Client: The target is a TIR domain-containing protein from Corynebacterium sp.: MTTTAYYSFHHKNDDHRVRLVHEIDTVTGQPLLEKQEWDRVKAGGNRAVKEWVDEKMSASDVVIVLVGGESAGRHWVGHEIEQAWEDGIPLLGVRIHGLAGAEGEVGEEGEDPFGRVDGVHGVPLFDPTQRDEHGEIDSAATLATLRERLPEWAGQGVIGA

The starting antibody Fv is: VH: QVQLVQSGAEVKKPGASVKVSCKASGYTFRSDPIHWVRQAPGQGLEWMGEISISIIYTNYNEKFKSRVTMTRDTSTSTVYMELSSLRSEDTAVYYCARQDYSTNKFLWGQGTTVTVSS VL: DIQMTQSPSSLSASVGDRVTITCRASQGISSLVAWYQQKPGKAPKLLIYSASSLNTGVPSRFSGSGSGTDFTFTISSLQPEDIATYYCQQYYDSRLTFGQGTKLEIK

Where do they meet?

Consultant: Every structure and binding effect here is computed, not measured. Numbering is sequential along each chain; antibody residues are marked heavy or light, and unmarked ones are the target's.

The site is mostly helical. Heavy CDR-H1 and CDR-H2 cover H75 through E86 and R116 through D118, including an acidic patch. Heavy CDR-H3 reaches N46, R47, H75 and W76, while light CDR-L1 rests on A43 and G45. Each step modifies the incumbent, the best design so far.

Client: Heavy I55 rests against G78, and heavy Y57 against H75. What do heavy I55T and heavy Y57S do?

Consultant: Predicted affinity is far lower, and no reliable pose emerges. Smaller polar side chains probably give up useful packing, though either mutation could be responsible.

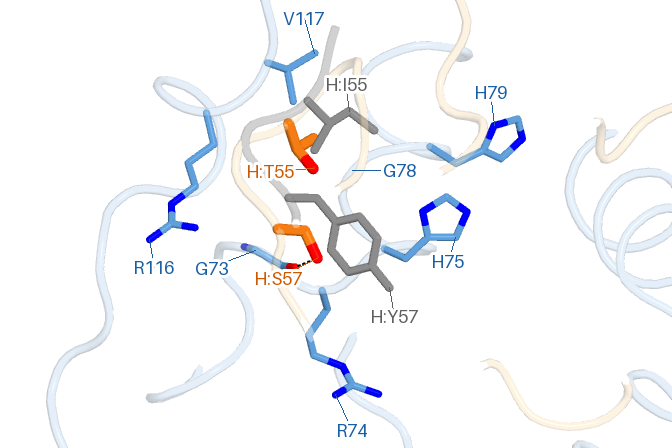
Heavy I55T and heavy Y57S near H75 and G78, with old side chains gray, new ones orange and target residues blue. These views use one predicted model apiece and draw its polar contacts as dashes; the text follows the consensus of the predictions, so the two can differ.

Client: Heavy S31 hydrogen-bonds to H75, H79 and E82; light R95 has no steady contact. What about heavy S31R with light R95S?

Consultant: Predicted affinity is higher, and both enter the incumbent. Heavy R31 keeps the H75 and H79 bonds, adds one to Q83, and forms salt bridges with E82 and E86. Light S95 stays uninvolved. Heavy F29 leaves E82 and Q83, while heavy P33 meets H75 and heavy Q99 bonds to N46. A long cation reaching the acidic patch is the likely explanation, but neither mutation is isolated.

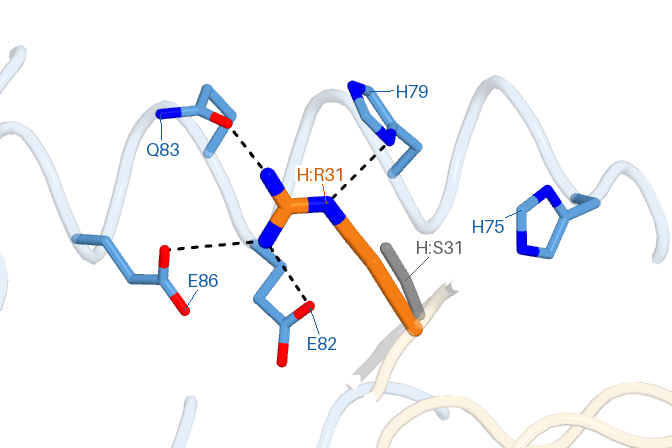
Heavy S31R with H75, H79, E82, Q83 and E86.

Client: Light S30 touches A43 and hydrogen-bonds to its backbone. How does light S30A fare?

Consultant: It is computed to be favorable and is carried forward. Alanine keeps only the packing. Perhaps the hydrogen bond does not repay the cost of stripping water from serine's hydroxyl.

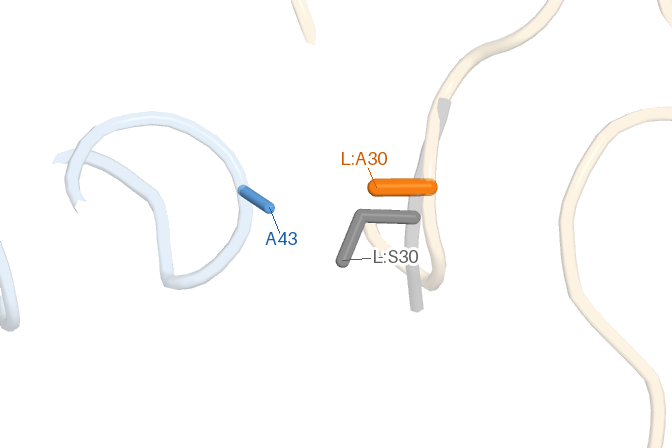
Light S30A beside A43.

Client: And heavy P33D with heavy S102R? The proline lies against H75, and the serine grazes R47 and K50.

Consultant: The pair is computed to be strongly unfavorable, leaving no dependable pose. Lost proline packing or repulsion between positive charges could contribute.

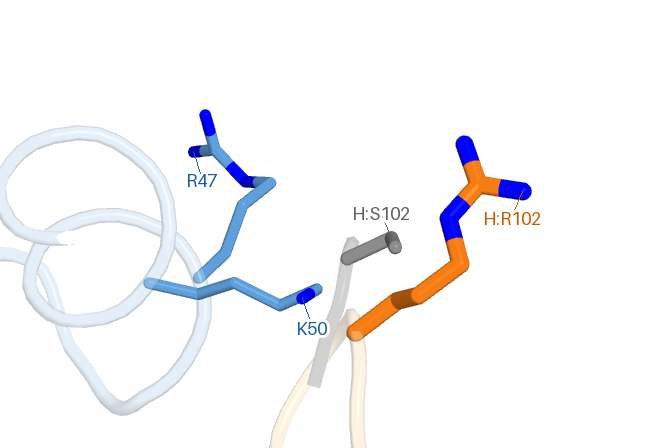
Heavy S102R near R47 and K50.

Client: Heavy R30 forms a salt bridge with D118. What happens with heavy R30Y?

Consultant: Predicted affinity is much lower, and the antibody's placement becomes uncertain. Neutral tyrosine presumably cannot substitute for the charge pairing.

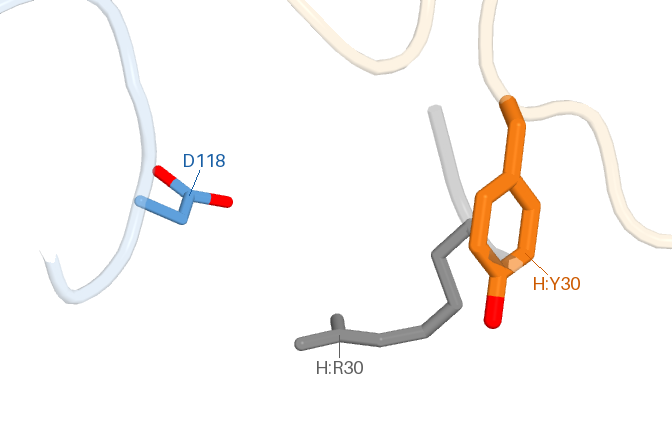
Heavy R30Y beside D118.

Client: Consider heavy P33W with heavy N104P. The original proline touches H75; the asparagine hydrogen-bonds to the backbone of G44, N46 and R47.

Consultant: This step is computed to be very unfavorable, without a trustworthy complex. Tryptophan may crowd H75, and the new proline has no hydrogen-bond donor to offer.

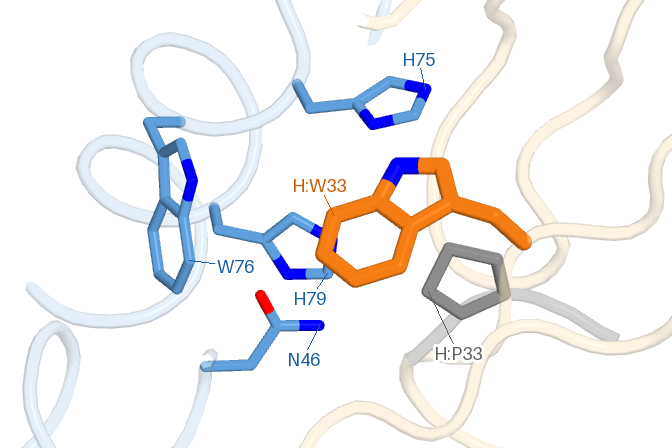
Heavy P33W among N46, H75, W76 and H79.

Client: Heavy I55 now contacts both H75 and G78. What about heavy I55P?

Consultant: It gives far lower predicted affinity and no settled pose. Proline may distort the loop while sacrificing isoleucine's fit.

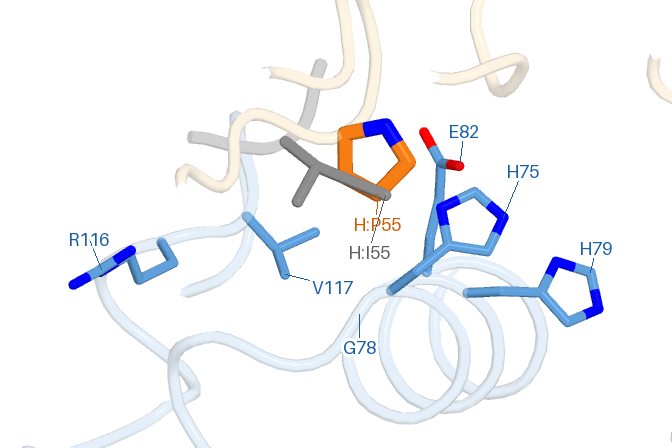
Heavy I55P near H75, G78 and V117.

Client: What does heavy P33F do alone, at that proline's contact with H75?

Consultant: Predicted affinity is much lower, with the geometry unresolved. Together with the aspartate and tryptophan steps, this suggests that proline's compact, rigid ring suits the position.

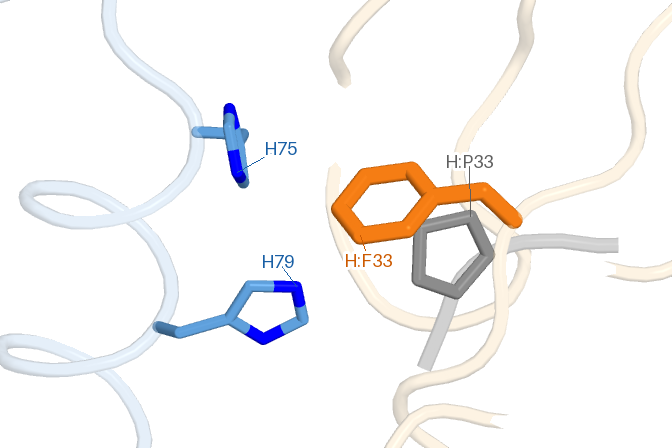
Heavy P33F beside H75 and H79.

Client: Heavy T103 brushes R47, and heavy N104 bonds to the target backbone there. How about heavy T103F with heavy N104Y?

Consultant: Together they are computed to be highly unfavorable. There is no credible pose to inspect, but two aromatic rings may not fit where a short polar residue approaches the backbone.

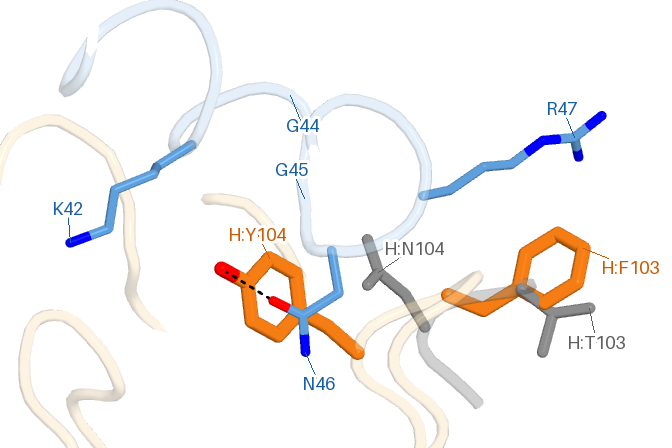
Heavy T103F and heavy N104Y near G44, N46 and R47.

Client: Heavy S52 only skims H75. What comes of heavy S52Q?

Consultant: Predicted affinity ends up far lower, with no reliable arrangement. So faint a contact does not explain that; space for a longer side chain may be lacking.

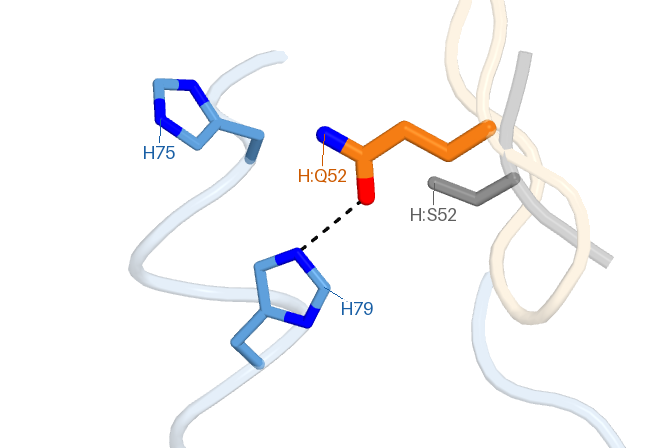
Heavy S52Q near H75 and H79.

Client: And heavy R30K with heavy S54V? The arginine pairs with D118; the serine bonds to E82 and, backbone to backbone, D118.

Consultant: The combination is computed to be strongly unfavorable, and its pose is uncertain. Valine lacks the hydroxyl for E82, while lysine keeps the charge but changes reach and shape. Either could matter.

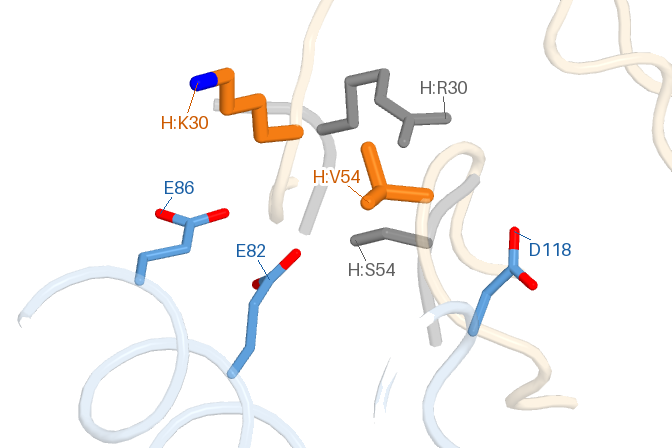
Heavy R30K and heavy S54V with E82, E86 and D118.

Client: Light L32 sits against A43 and G45. What about light L32M?

Consultant: Predicted affinity is much lower. Methionine touches D39, K42 and A43 in a shifted pose. Some contacts appear elsewhere, but heavy Y101 loses its R47 backbone bond and H75 packing, and light A30 leaves A43. Branched leucine may seat the antibody better.

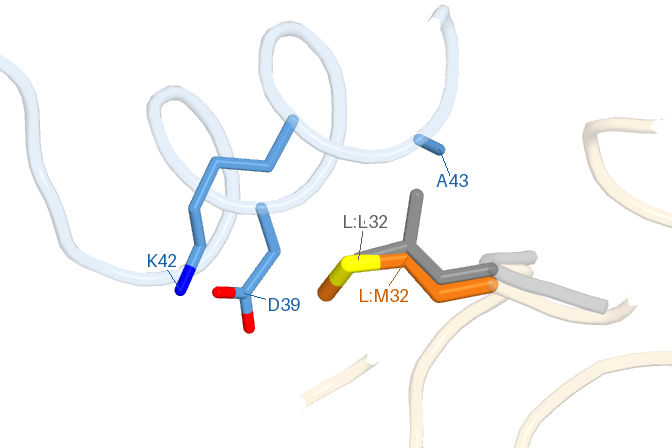
Light L32M near D39, K42 and A43, with the old binder laid onto the new pose.

Client: Heavy Q99 bonds to N46, and heavy N104 to the backbone of G44, N46 and R47. What do heavy Q99D and heavy N104D do?

Consultant: They are computed to be favorable, and both join the incumbent. Heavy D99 keeps the N46 bond. Heavy D104 retains only the R47 backbone bond but also lies against that residue, and heavy Y101 gains a hydrogen bond to H75. Negative charge plausibly suits the basic surroundings of R47 and K50, although no salt bridge appears and the two contributions cannot be separated.

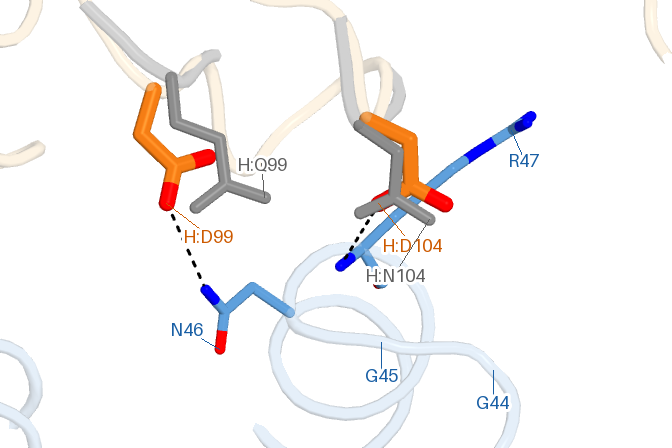
Heavy Q99D and heavy N104D with G44, G45, N46 and R47.

Client: How about heavy D32E with heavy I55W? The aspartate has no steady contact; the isoleucine touches H75 and G78.

Consultant: Predicted affinity comes out far lower. Heavy E32 stays unengaged, while tryptophan additionally reaches R74, R116 and V117. Despite gains nearby, heavy R30 and heavy S54 lose their D118 interactions, and heavy R31 its H75 bond. The large ring may displace its neighbors.

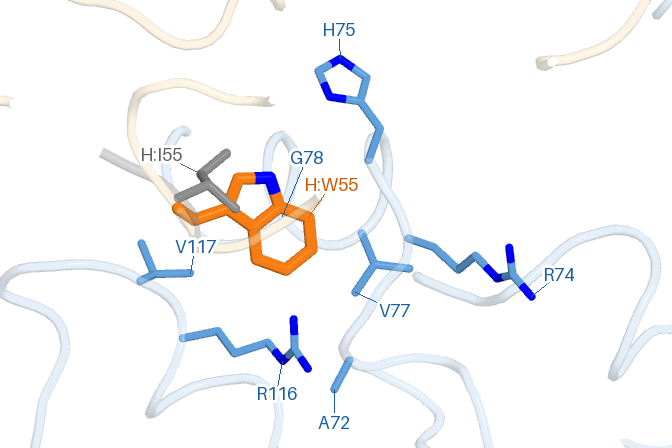
Heavy I55W among R74, H75, G78, R116 and V117.

Client: Heavy R31 engages H75, H79, E82, Q83 and E86, and light A30 touches A43. What follows from heavy R31F with light A30E?

Consultant: That is computed to be very unfavorable. Phenylalanine touches only H79, while glutamate stays on A43. Heavy R30 switches from D118 to E86, and heavy D104 loses its R47 bond. Losing the polar network of heavy R31 probably hurts, though the light mutation may contribute.

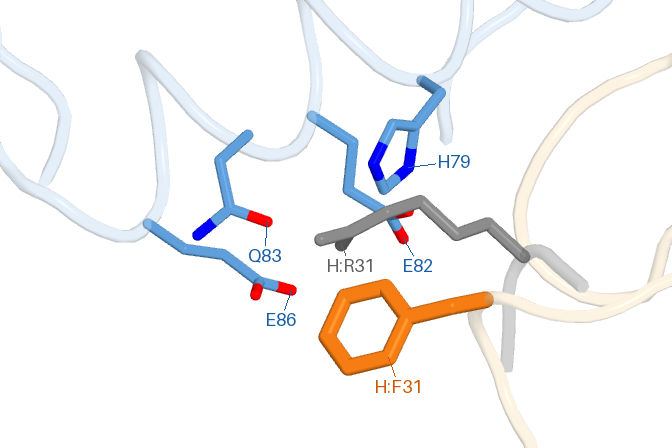
Heavy R31F with H79, E82, Q83 and E86.

Client: What does heavy I55F do alone, where isoleucine meets H75 and G78?

Consultant: The result is much lower predicted affinity. Phenylalanine adds H79 and V117 contacts, and heavy R72 and heavy T74 gain bonds to D118, but heavy R31 loses its H75 and H79 hydrogen bonds. Extra bulk seems to cost the neighboring loop its fit.

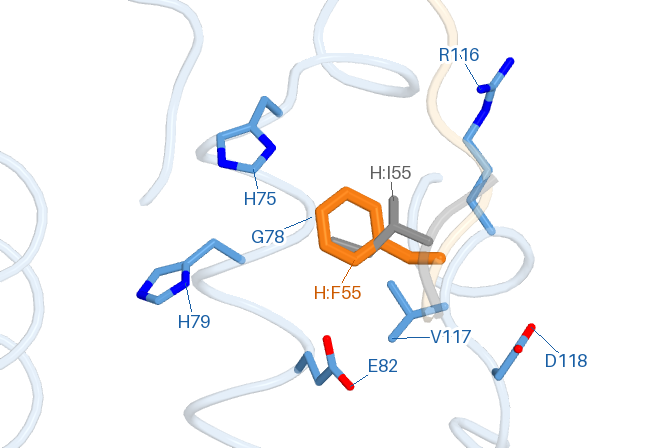
Heavy I55F near H75, G78, H79 and V117.

Client: Heavy I56 lies against R116 and bonds to it through its own backbone; heavy S102 grazes R47 and K50. What about heavy I56T with heavy S102T?

Consultant: The pair is computed to be strongly unfavorable. Heavy T56 keeps those contacts and adds a bond to the R116 backbone, while heavy T102 just brushes R47. Heavy R72 replaces heavy R30 in pairing with D118, heavy T74 leaves D118, and heavy I55 leaves H75. That rearrangement may outweigh the new bond.

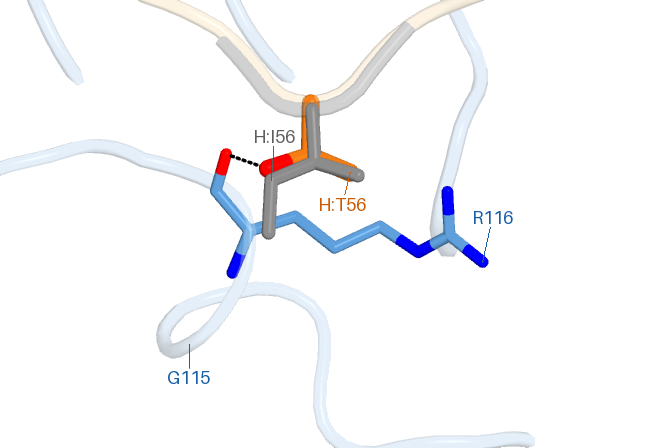
Heavy I56T beside G115 and R116.

Client: Which design is best overall?

Consultant: The incumbent carrying heavy S31R, heavy Q99D, heavy N104D, light S30A and light R95S. Its predicted affinity is far higher than the starting antibody's, and its interface is modelled with confidence.

Its sequence is: VH: QVQLVQSGAEVKKPGASVKVSCKASGYTFRRDPIHWVRQAPGQGLEWMGEISISIIYTNYNEKFKSRVTMTRDTSTSTVYMELSSLRSEDTAVYYCARDDYSTDKFLWGQGTTVTVSS VL: DIQMTQSPSSLSASVGDRVTITCRASQGIASLVAWYQQKPGKAPKLLIYSASSLNTGVPSRFSGSGSGTDFTFTISSLQPEDIATYYCQQYYDSSLTFGQGTKLEIK

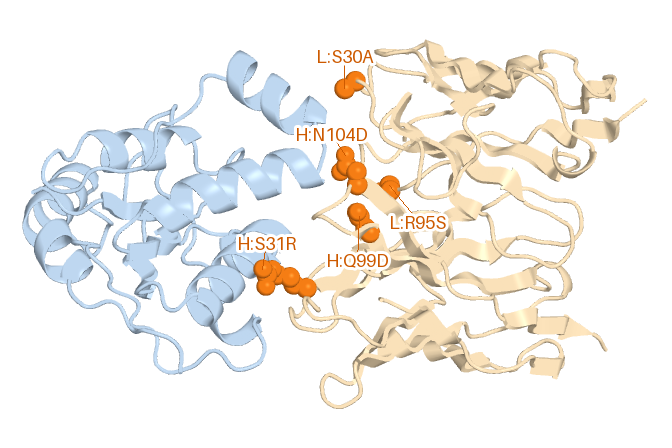
The whole final complex, target pale blue and binder pale orange, with side chains that differ from the start as orange spheres.

Client: What does this target want from a binder?

Consultant: The predictions favor matching charge region by region: arginine at heavy 30 for D118 and at heavy 31 for E82 and E86, and aspartates, as a pair, at heavy 99 and heavy 104 by N46 and R47.

They also favor closely fitted packing around H75 and G78 from heavy P33, heavy I55, heavy Y57 and heavy Y101. Heavy S54 supplies a hydroxyl for E82, and it and heavy I56 hold the target backbone at D118 and R116. Heavy S52 is best left small, with nonpolar light A30 and light L32 against A43 and G45.

They argue against aromatics at heavy 30, heavy 33 or heavy 55 and, less certainly because those steps pair mutations, against bulky side chains at heavy 102 through 104. Above all, they disfavor adding local contacts at the expense of the established hydrogen bonds and salt bridges.